# Mutations in a minibinder against ribosome hibernation promoting factor

The target is ribosome hibernation promoting factor from a Clostridiales bacterium, possibly a single domain of it.

Target sequence: MKFVYIGKGMEVSESLKARVEKKLGKMERYFNKEAEATVRFKQQKGARNIIEITVSVGSLILRAEESSNDMYLSIDRAVDKLESQLRRYRTKLDKHLRDAKAEPVADLAVEDVYEEATYDVVRTKKFAVKPMSVEDAITQMELLGHDFFLFLNEDVDTMCVLYRRNDGSYGMLQPEM

Starting binder sequence: SLSEEEMEERFQRAKREVDRILERRGVEFENERLKMQFIYLAAMVLVMNPGIDPEKLVERFLQ

Folding the sequences together gives this model.
């Protein structure tokens, strides 16, 4: 996992980096690609110690922000929040794999969509996408339970729409422009 | 789904619908090419699947 540290109004000590790397590094076992973590530290008046962590792996983005009177507590809370998000993501993926063998999935819960922390941190006014592979796009579409999935295809550097065909195979739309 | 002209008309209507939704939501794109690709692809999905709610499709694509 690659780490990028940014301090605003403070220096980022080696002790803070070591804490983040120790706790966040445990998540690396869940990824098949190299992850990048952008870690932003901010110290404000009134003993407000703020951390924002963004983890990018392929086109998956996990983000958490925590604030407390102790930066080490803020780190621990932010990492715990990211791990919880990742576990829910992994549970959905594992359920899809098991259900594909037995019966149609009956519960792609609307509750999971509303509890996805990424909604709270995604900029709703600005459309920005990171490239992803077709394999990653299939995984995301199945995990979200969507019939259509728009993504920036890294192999051809253009946006595509992925969809499931009636025979269980996948189709893909590409713009001609 | 018979004539090329009818399909083109449906496609142009779908593009205008998507464009209107994006404008109403105040969506900004990094560049015009990405905006046109988004509109093109969303319109194609709408033409292929007439029962889909355009607002919900655009919302999902913006995630």
């Amino acid at each position: 996992m690659k780490f990028v540290y940014i301090g605003k109004g403070m220096e980022v000590s080696e002790s803070l980096k070591a804490r983040v790397e120790k706790k966040l590094g445990k998540m690396e076992r869940y990824f098949n690609k190299e992850a990048e973590a952008t870690v932003r530290f901010k110290q404000q008046k009134g003993a407000r110690n703020i951390i924002e962590i963004t983890v990018s792996v392929g086109s998956l983005i996990l983000r958490a922000e925590e604030s407390s009177n102790d930066m080490y507590l803020s780190i621990d809370r932010a990492v715990d929040k990211l791990e919880s998000q990742l576990r829910r993501y992994r549970t959905k993926l594992d359920k899809h794999l098991r259900d594909a063998k037995a019966e149609p999935v009956a519960d792609l819960a609307v509750e999971d969509v509303y509890e996805e922390a990424t909604y709270d941190v995604v900029r709703t006014k600005k459309f920005a996408v990171k490239p992803m592979s077709v394999e990653d796009a299939i995984t995301q579409m199945e995990l979200l339970g969507h019939d259509f999935f728009l993504f920036l295809n890294e192999d051809v550097d253009t946006m595509c729409v992925l969809y499931r065909r009636n025979d269980g195979s996948y189709g893909m739309l590409q713009p001609e422009m | 789904s018979l004539s090329e002209e009818e399909m083109e008309e449906r496609f142009q209507r779908a593009k205008r619908e998507v464009d209107r939704i994006l404008e109403r939501r105040g969506v900004e794109f990094e560049n015009e090419r990405l905006k046109m690709q988004f509109i093109y692809l969303a319109a194609m999905v709408l033409v292929m699947n007439p029962g889909i709610d355009p607002e919900k499709l655009v919302e999902r694509f913006l995630q």

All structures and binding effects described here are computed predictions, not measurements.

## Leucine 41 to alanine

Mutating binder leucine 41 to alanine is predicted to weaken binding. From the binder's second helix, Leu41 packs against the target's Leu150, Met159, Cys160, Val161, Leu173, Gln174 and Pro175. A methyl group probably leaves this largely hydrophobic patch unfilled, and the mutant cannot be placed reliably.

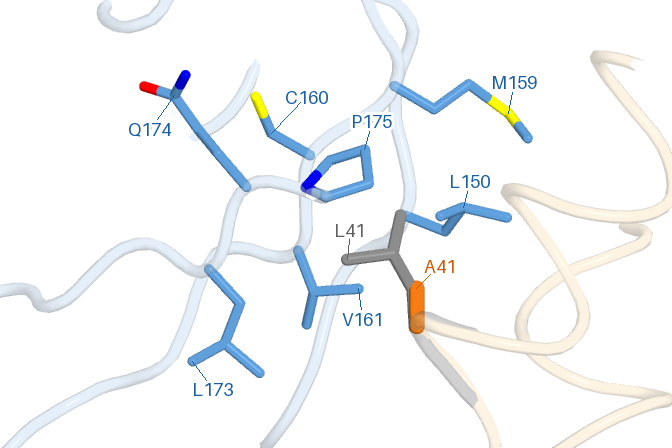
Leucine 41 to alanine near Leu150, Met159 and Leu173, with the old side chain gray, the new one orange and target residues blue. In every panel, a dashed line is a polar contact in that particular model; the text goes by what most predictions agree on, which may be fewer bonds.

## Glutamate 28 to glutamine and leucine 41 to alanine

Combining glutamate 28 to glutamine with leucine 41 to alanine ranks worse, and the binding mode is uncertain. The binder's loop residue Glu28 forms backbone hydrogen bonds with target Lys125 and Phe127, which glutamine could in principle retain. Since Ala41 is unfavorable alone, the glutamine's effect remains unknown.

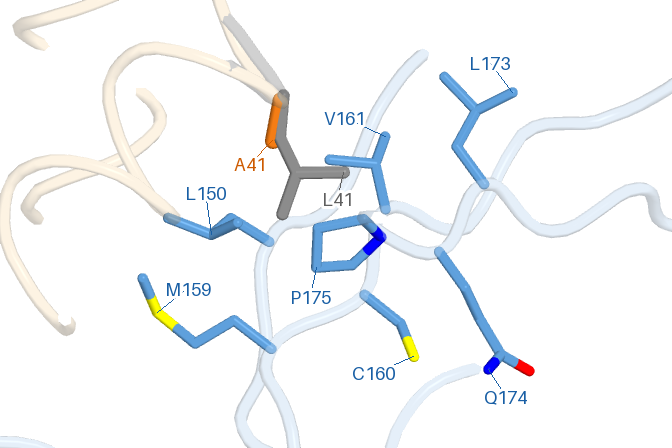
Leucine 41 to alanine beside target Met159, Val161 and Pro175.

## Leucine 41 to threonine

The leucine 41 to threonine mutant is predicted to bind more weakly. No dependable pose emerges. Threonine is shorter than leucine and would bring a hydroxyl group to a mostly nonpolar surface.

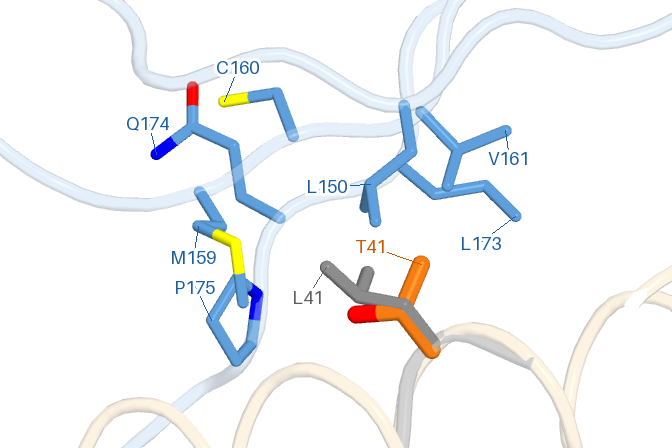
Leucine 41 to threonine near target Leu150, Val161 and Leu173.

## Glutamate 23 to arginine

Changing glutamate 23 to arginine is predicted to be harmless but brings no gain, so the parent sequence stays. Neither side chain at this first-helix position contacts the target consistently, although the binder shifts and its Glu28 meets target Thr124.

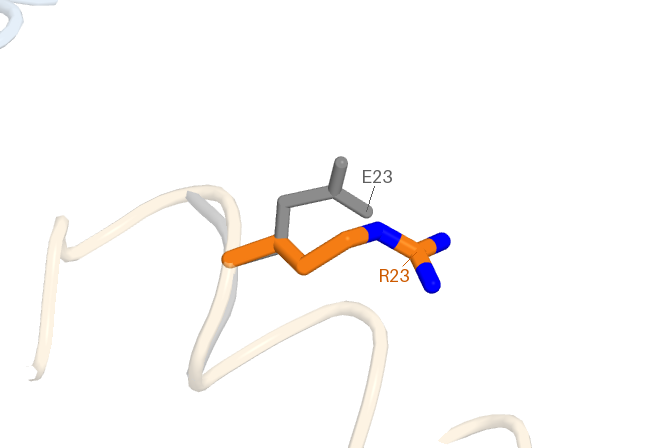
Glutamate 23 to arginine, with no target residue close enough to draw.

## Leucine 41 to valine

Leucine 41 to valine is inferior by the score and leaves the pose unresolved. Valine is nonpolar, so hydrophobicity alone seems insufficient. Like alanine and threonine, it lacks leucine's reach.

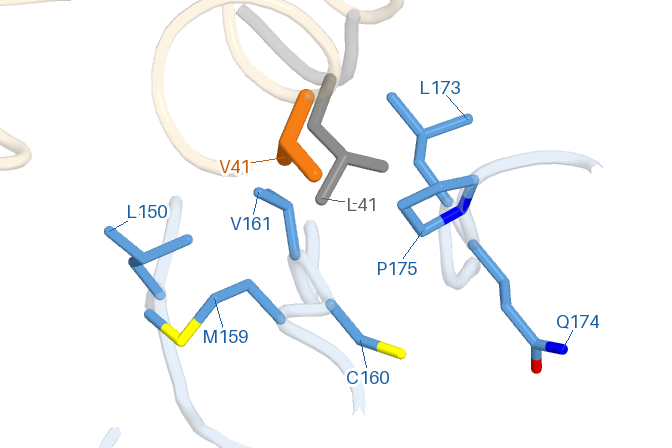
Leucine 41 to valine beside target Leu150, Met159 and Leu173.

## Arginine 60 to glutamate and leucine 62 to lysine

Together, arginine 60 to glutamate and leucine 62 to lysine are computed to be unfavorable. In the parent sequence, these third-helix residues rest on target His146 and Phe127, respectively. The mutant, which has no trustworthy pose, reverses one charge and puts another where leucine met an aromatic ring. Either could be responsible.

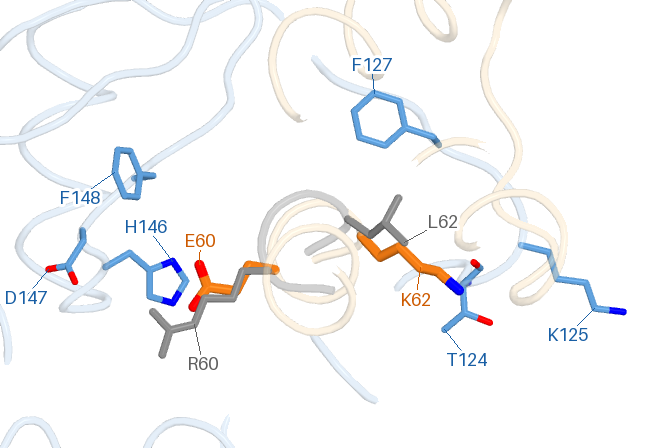
Arginine 60 to glutamate and leucine 62 to lysine, with target His146 and Phe127.

## Tyrosine 40 to tryptophan

The tyrosine 40 to tryptophan mutant is predicted to bind more tightly and becomes the parent sequence. Tyr40, in the second helix, lies on target Pro175. Tryptophan keeps that contact and also reaches Met177, suggesting that the broader ring covers this loop better. Binder Gln37 trades its hydrogen bond with Thr158 for one with the Met177 backbone, while binder Glu28 and Met44 gain packing against Lys126 and Leu173, respectively.

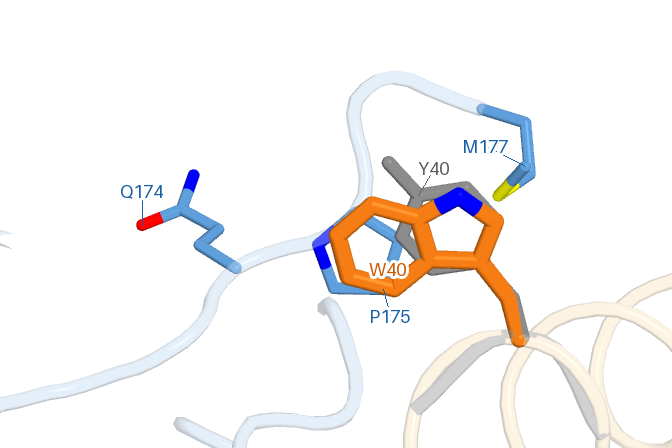
Tyrosine 40 to tryptophan beside target Pro175 and Met177.

## Leucine 57 to phenylalanine

Leucine 57 to phenylalanine ranks far worse, with no reliable placement of the binder. Leu57, in the third helix, has no persistent target contact, so lost contacts do not explain the result. The ring may disturb the binder's own packing.

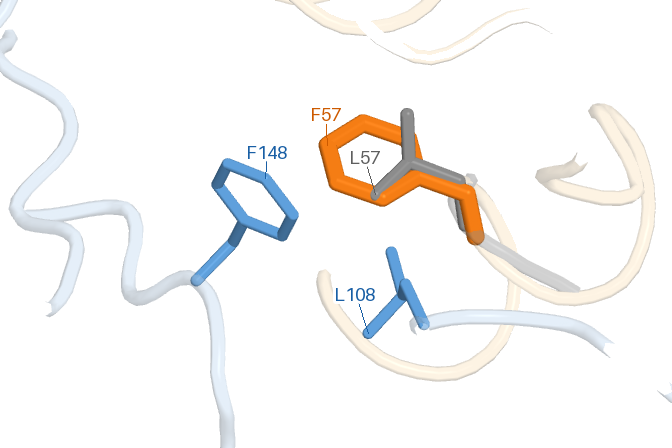
Leucine 57 to phenylalanine, with target Leu108 and Phe148.

## Phenylalanine 61 to leucine

Mutating phenylalanine 61 to leucine is predicted to be very harmful. Phe61 extends from the third helix onto target Phe148, Leu150 and Val161. The smaller leucine probably cannot span this surface, though the mutant's pose is too uncertain to confirm it.

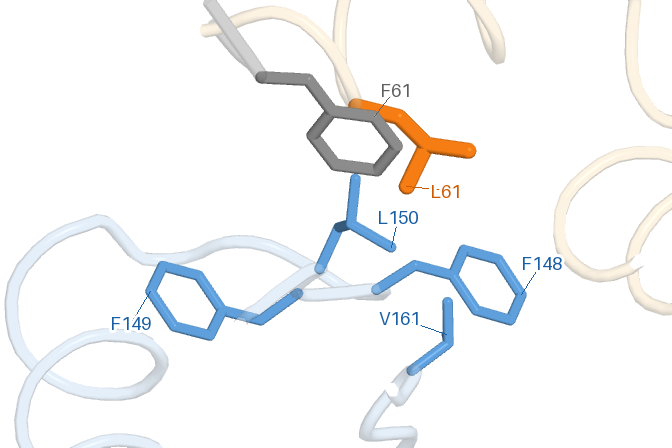
Phenylalanine 61 to leucine near target Phe148, Leu150 and Val161.

## Phenylalanine 38 to histidine

With phenylalanine 38 changed to histidine, predicted binding is much weaker. Phe38, in the second helix, nestles against target Phe127, Leu150 and Met159. Histidine's smaller, polar ring is presumably ill suited to these nonpolar neighbors, and no convincing complex results.

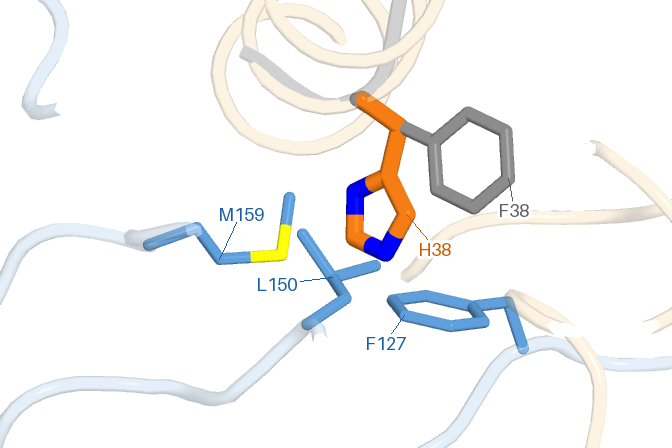
Phenylalanine 38 to histidine beside target Phe127, Leu150 and Met159.

## Leucine 34 to tyrosine

Leucine 34 to tyrosine is superior by the score and is carried forward alongside Trp40. From the second helix, leucine touches only target Met159, whereas tyrosine also covers Val129 and Leu152. The ring appears to use hydrophobic surface that leucine leaves free. The pose also adjusts, with binder Met48 packing against target Tyr163 and binder Gln63 gaining a backbone hydrogen bond to target Lys130.

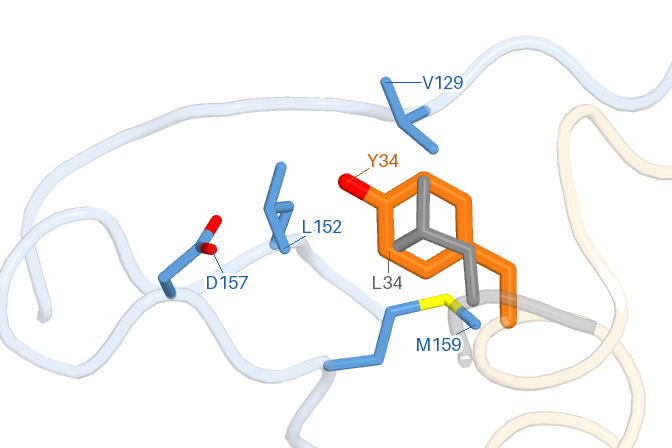
Leucine 34 to tyrosine among target Val129, Leu152 and Met159.

## Valine 45 to phenylalanine and asparagine 49 to methionine

Pairing valine 45 to phenylalanine with asparagine 49 to methionine is computed to be strongly unfavorable. Val45 in the second helix and Asn49 in the following loop both contact target Phe148. Larger side chains may crowd that ring, but the pose is indeterminate and neither mutation is tested alone.

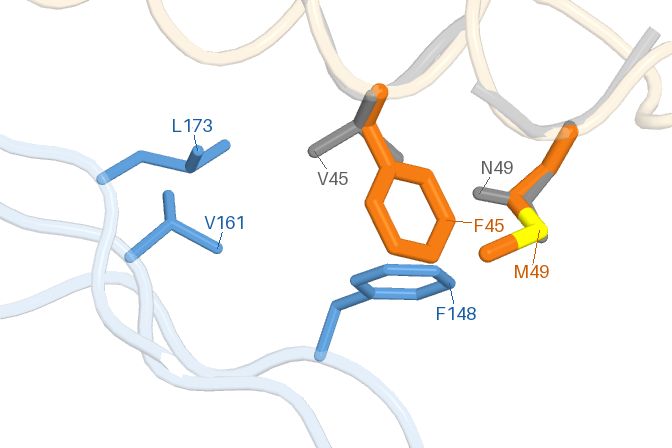
Valine 45 to phenylalanine and asparagine 49 to methionine, with target Phe148, Val161 and Leu173.

## Phenylalanine 61 to leucine in the Tyr34 background

In the parent sequence carrying Tyr34, phenylalanine 61 to leucine ranks worse. This time the mutant can be placed: leucine retains target Phe148 and Leu150 but misses Val161. Binder Phe38 also loses Phe127, Leu41 loses Leu150, and Asn49 loses Phe148. The aromatic ring thus seems to support neighboring contacts as well as its own.

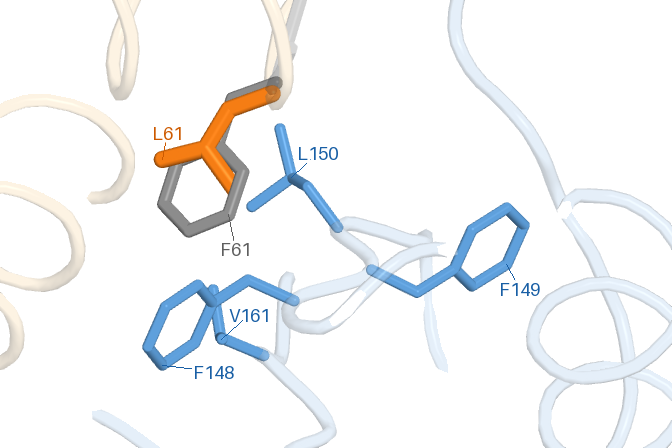
Phenylalanine 61 to leucine facing target Phe148, Leu150 and Val161.

## Methionine 36 to glutamine

Methionine 36 to glutamine ranks about the same and is not retained. Neither residue at this second-helix position engages the target steadily. As the binder moves, its Tyr34 gains a hydrogen bond to target Asp157 and its Gln37 packs against Thr158, but the bond between Gln63 and target Lys130 disappears.

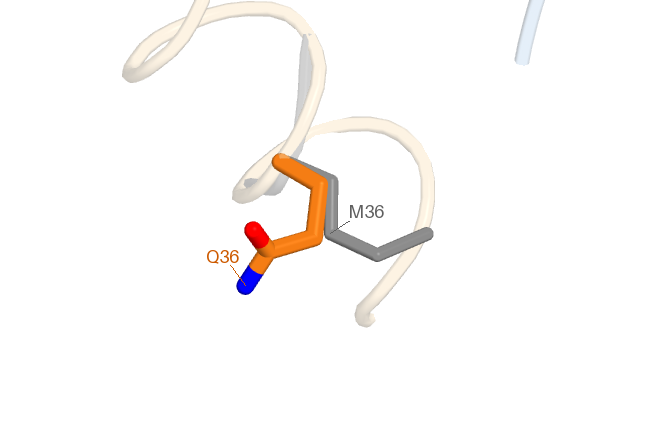
Methionine 36 to glutamine, with no target residue near enough to show.

## Methionine 48 to tyrosine

Methionine 48 to tyrosine is predicted to be helpful and enters the parent sequence. Met48, in the second helix, packs against target Tyr163 and Leu173, yet tyrosine makes no lasting target contact in the shifted pose. The contacts therefore do not account for the improvement.

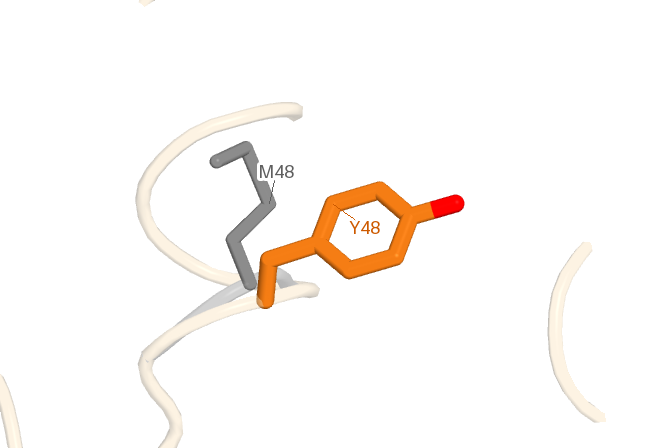
Methionine 48 to tyrosine, with no target residue within drawing distance.

## Valine 27 to alanine and leucine 41 to valine

The mutant combining valine 27 to alanine with leucine 41 to valine is predicted to bind far more weakly and lacks a credible pose. The binder's loop residue Val27 only grazes target Lys125 and Phe127, whereas Leu41 is extensively packed. Val41 is unfavorable in an earlier background and is the likelier cause, though Ala27 may contribute.

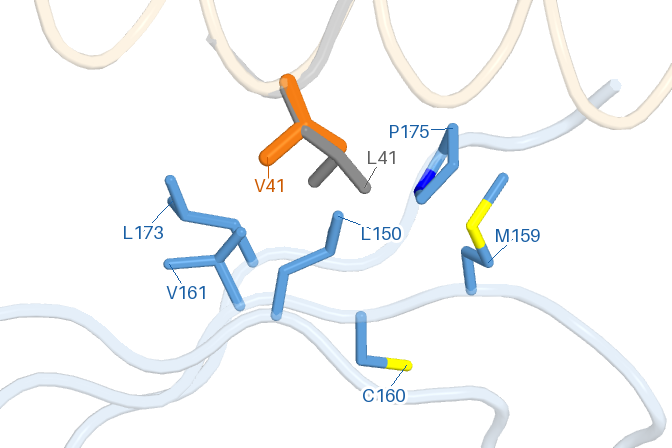
Leucine 41 to valine near target Leu150, Cys160 and Val161.

## Glutamate 28 to proline and leucine 62 to serine

Glutamate 28 to proline with leucine 62 to serine is markedly inferior by the score. Binder Glu28 packs against target Thr124 and Lys126 and pairs its backbone with Lys125 and Phe127. Proline has no amide hydrogen to donate, and serine would remove most of Leu62's nonpolar surface from Phe127. Both plausibly damage the same site, but their effects cannot be separated and the pose is unresolved.

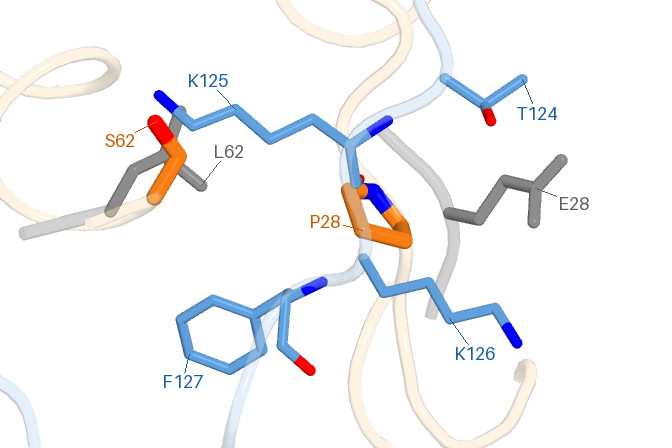
Glutamate 28 to proline and leucine 62 to serine beside target Thr124, Lys125, Lys126 and Phe127.

## Glycine 26 to serine and methionine 44 to lysine

Glycine 26 to serine with methionine 44 to lysine is computed to be favorable, and both are kept. In the binder's loop, serine preserves glycine's backbone hydrogen bond with target Lys125. In the second helix, lysine only brushes target Leu173, as methionine does. The pose shifts, bringing binder Arg25 near the similarly charged Lys125. These contacts offer no clear explanation, and neither mutation can be credited individually.

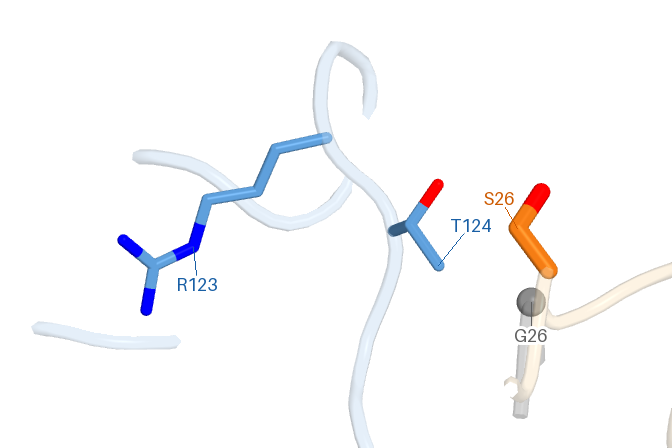
Glycine 26 to serine near target Arg123 and Thr124.

## The resulting design

The best design carries Ser26, Tyr34, Trp40, Lys44 and Tyr48. It ranks far better than the starting binder, and its interface is predicted with confidence.

Final binder sequence: SLSEEEMEERFQRAKREVDRILERRSVEFENERYKMQFIWLAAKVLVYNPGIDPEKLVERFLQ

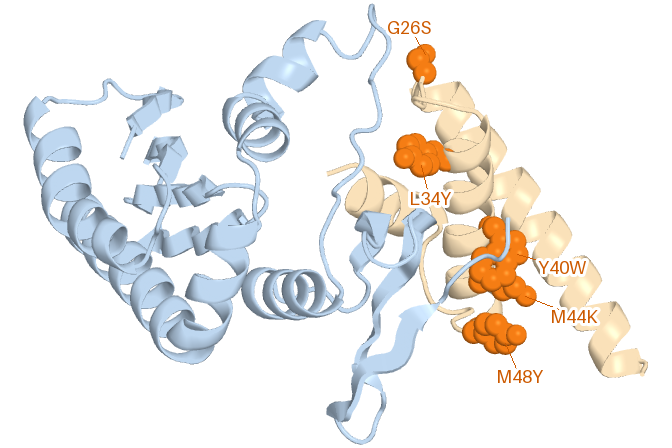
The final complex, with the target pale blue, the binder pale orange and side chains that differ from the start as orange spheres.

## What the target asks of a binder

The predictions favor well-fitted hydrophobic side chains over the target strands bearing Leu150, Met159, Val161 and Leu173. On the binder, this means leucine at 41 and phenylalanine at 38 and 61. Larger aromatics are favored at the margins, with Tyr34 reaching target Val129 and Leu152, and Trp40 covering Pro175 and Met177.

Hydrogen bonds complete the modelled interface. Binder Ser26 and Glu28 pair with the target backbone around Lys125 and Phe127, while binder Arg33 and Gln37 bond to the backbone of Met177 and the Asp157 to Met159 stretch. Tyrosine at binder position 48 is preferred for reasons the contacts do not reveal, and positions 23 and 36 tolerate the polar replacements tried.

The predictions argue against shortening binder residues 41 or 61, placing histidine at 38, or placing phenylalanine at 57. Evidence from paired mutations alone also discourages added bulk at 45 and 49, proline at 28, glutamate at 60, and polar side chains at 62.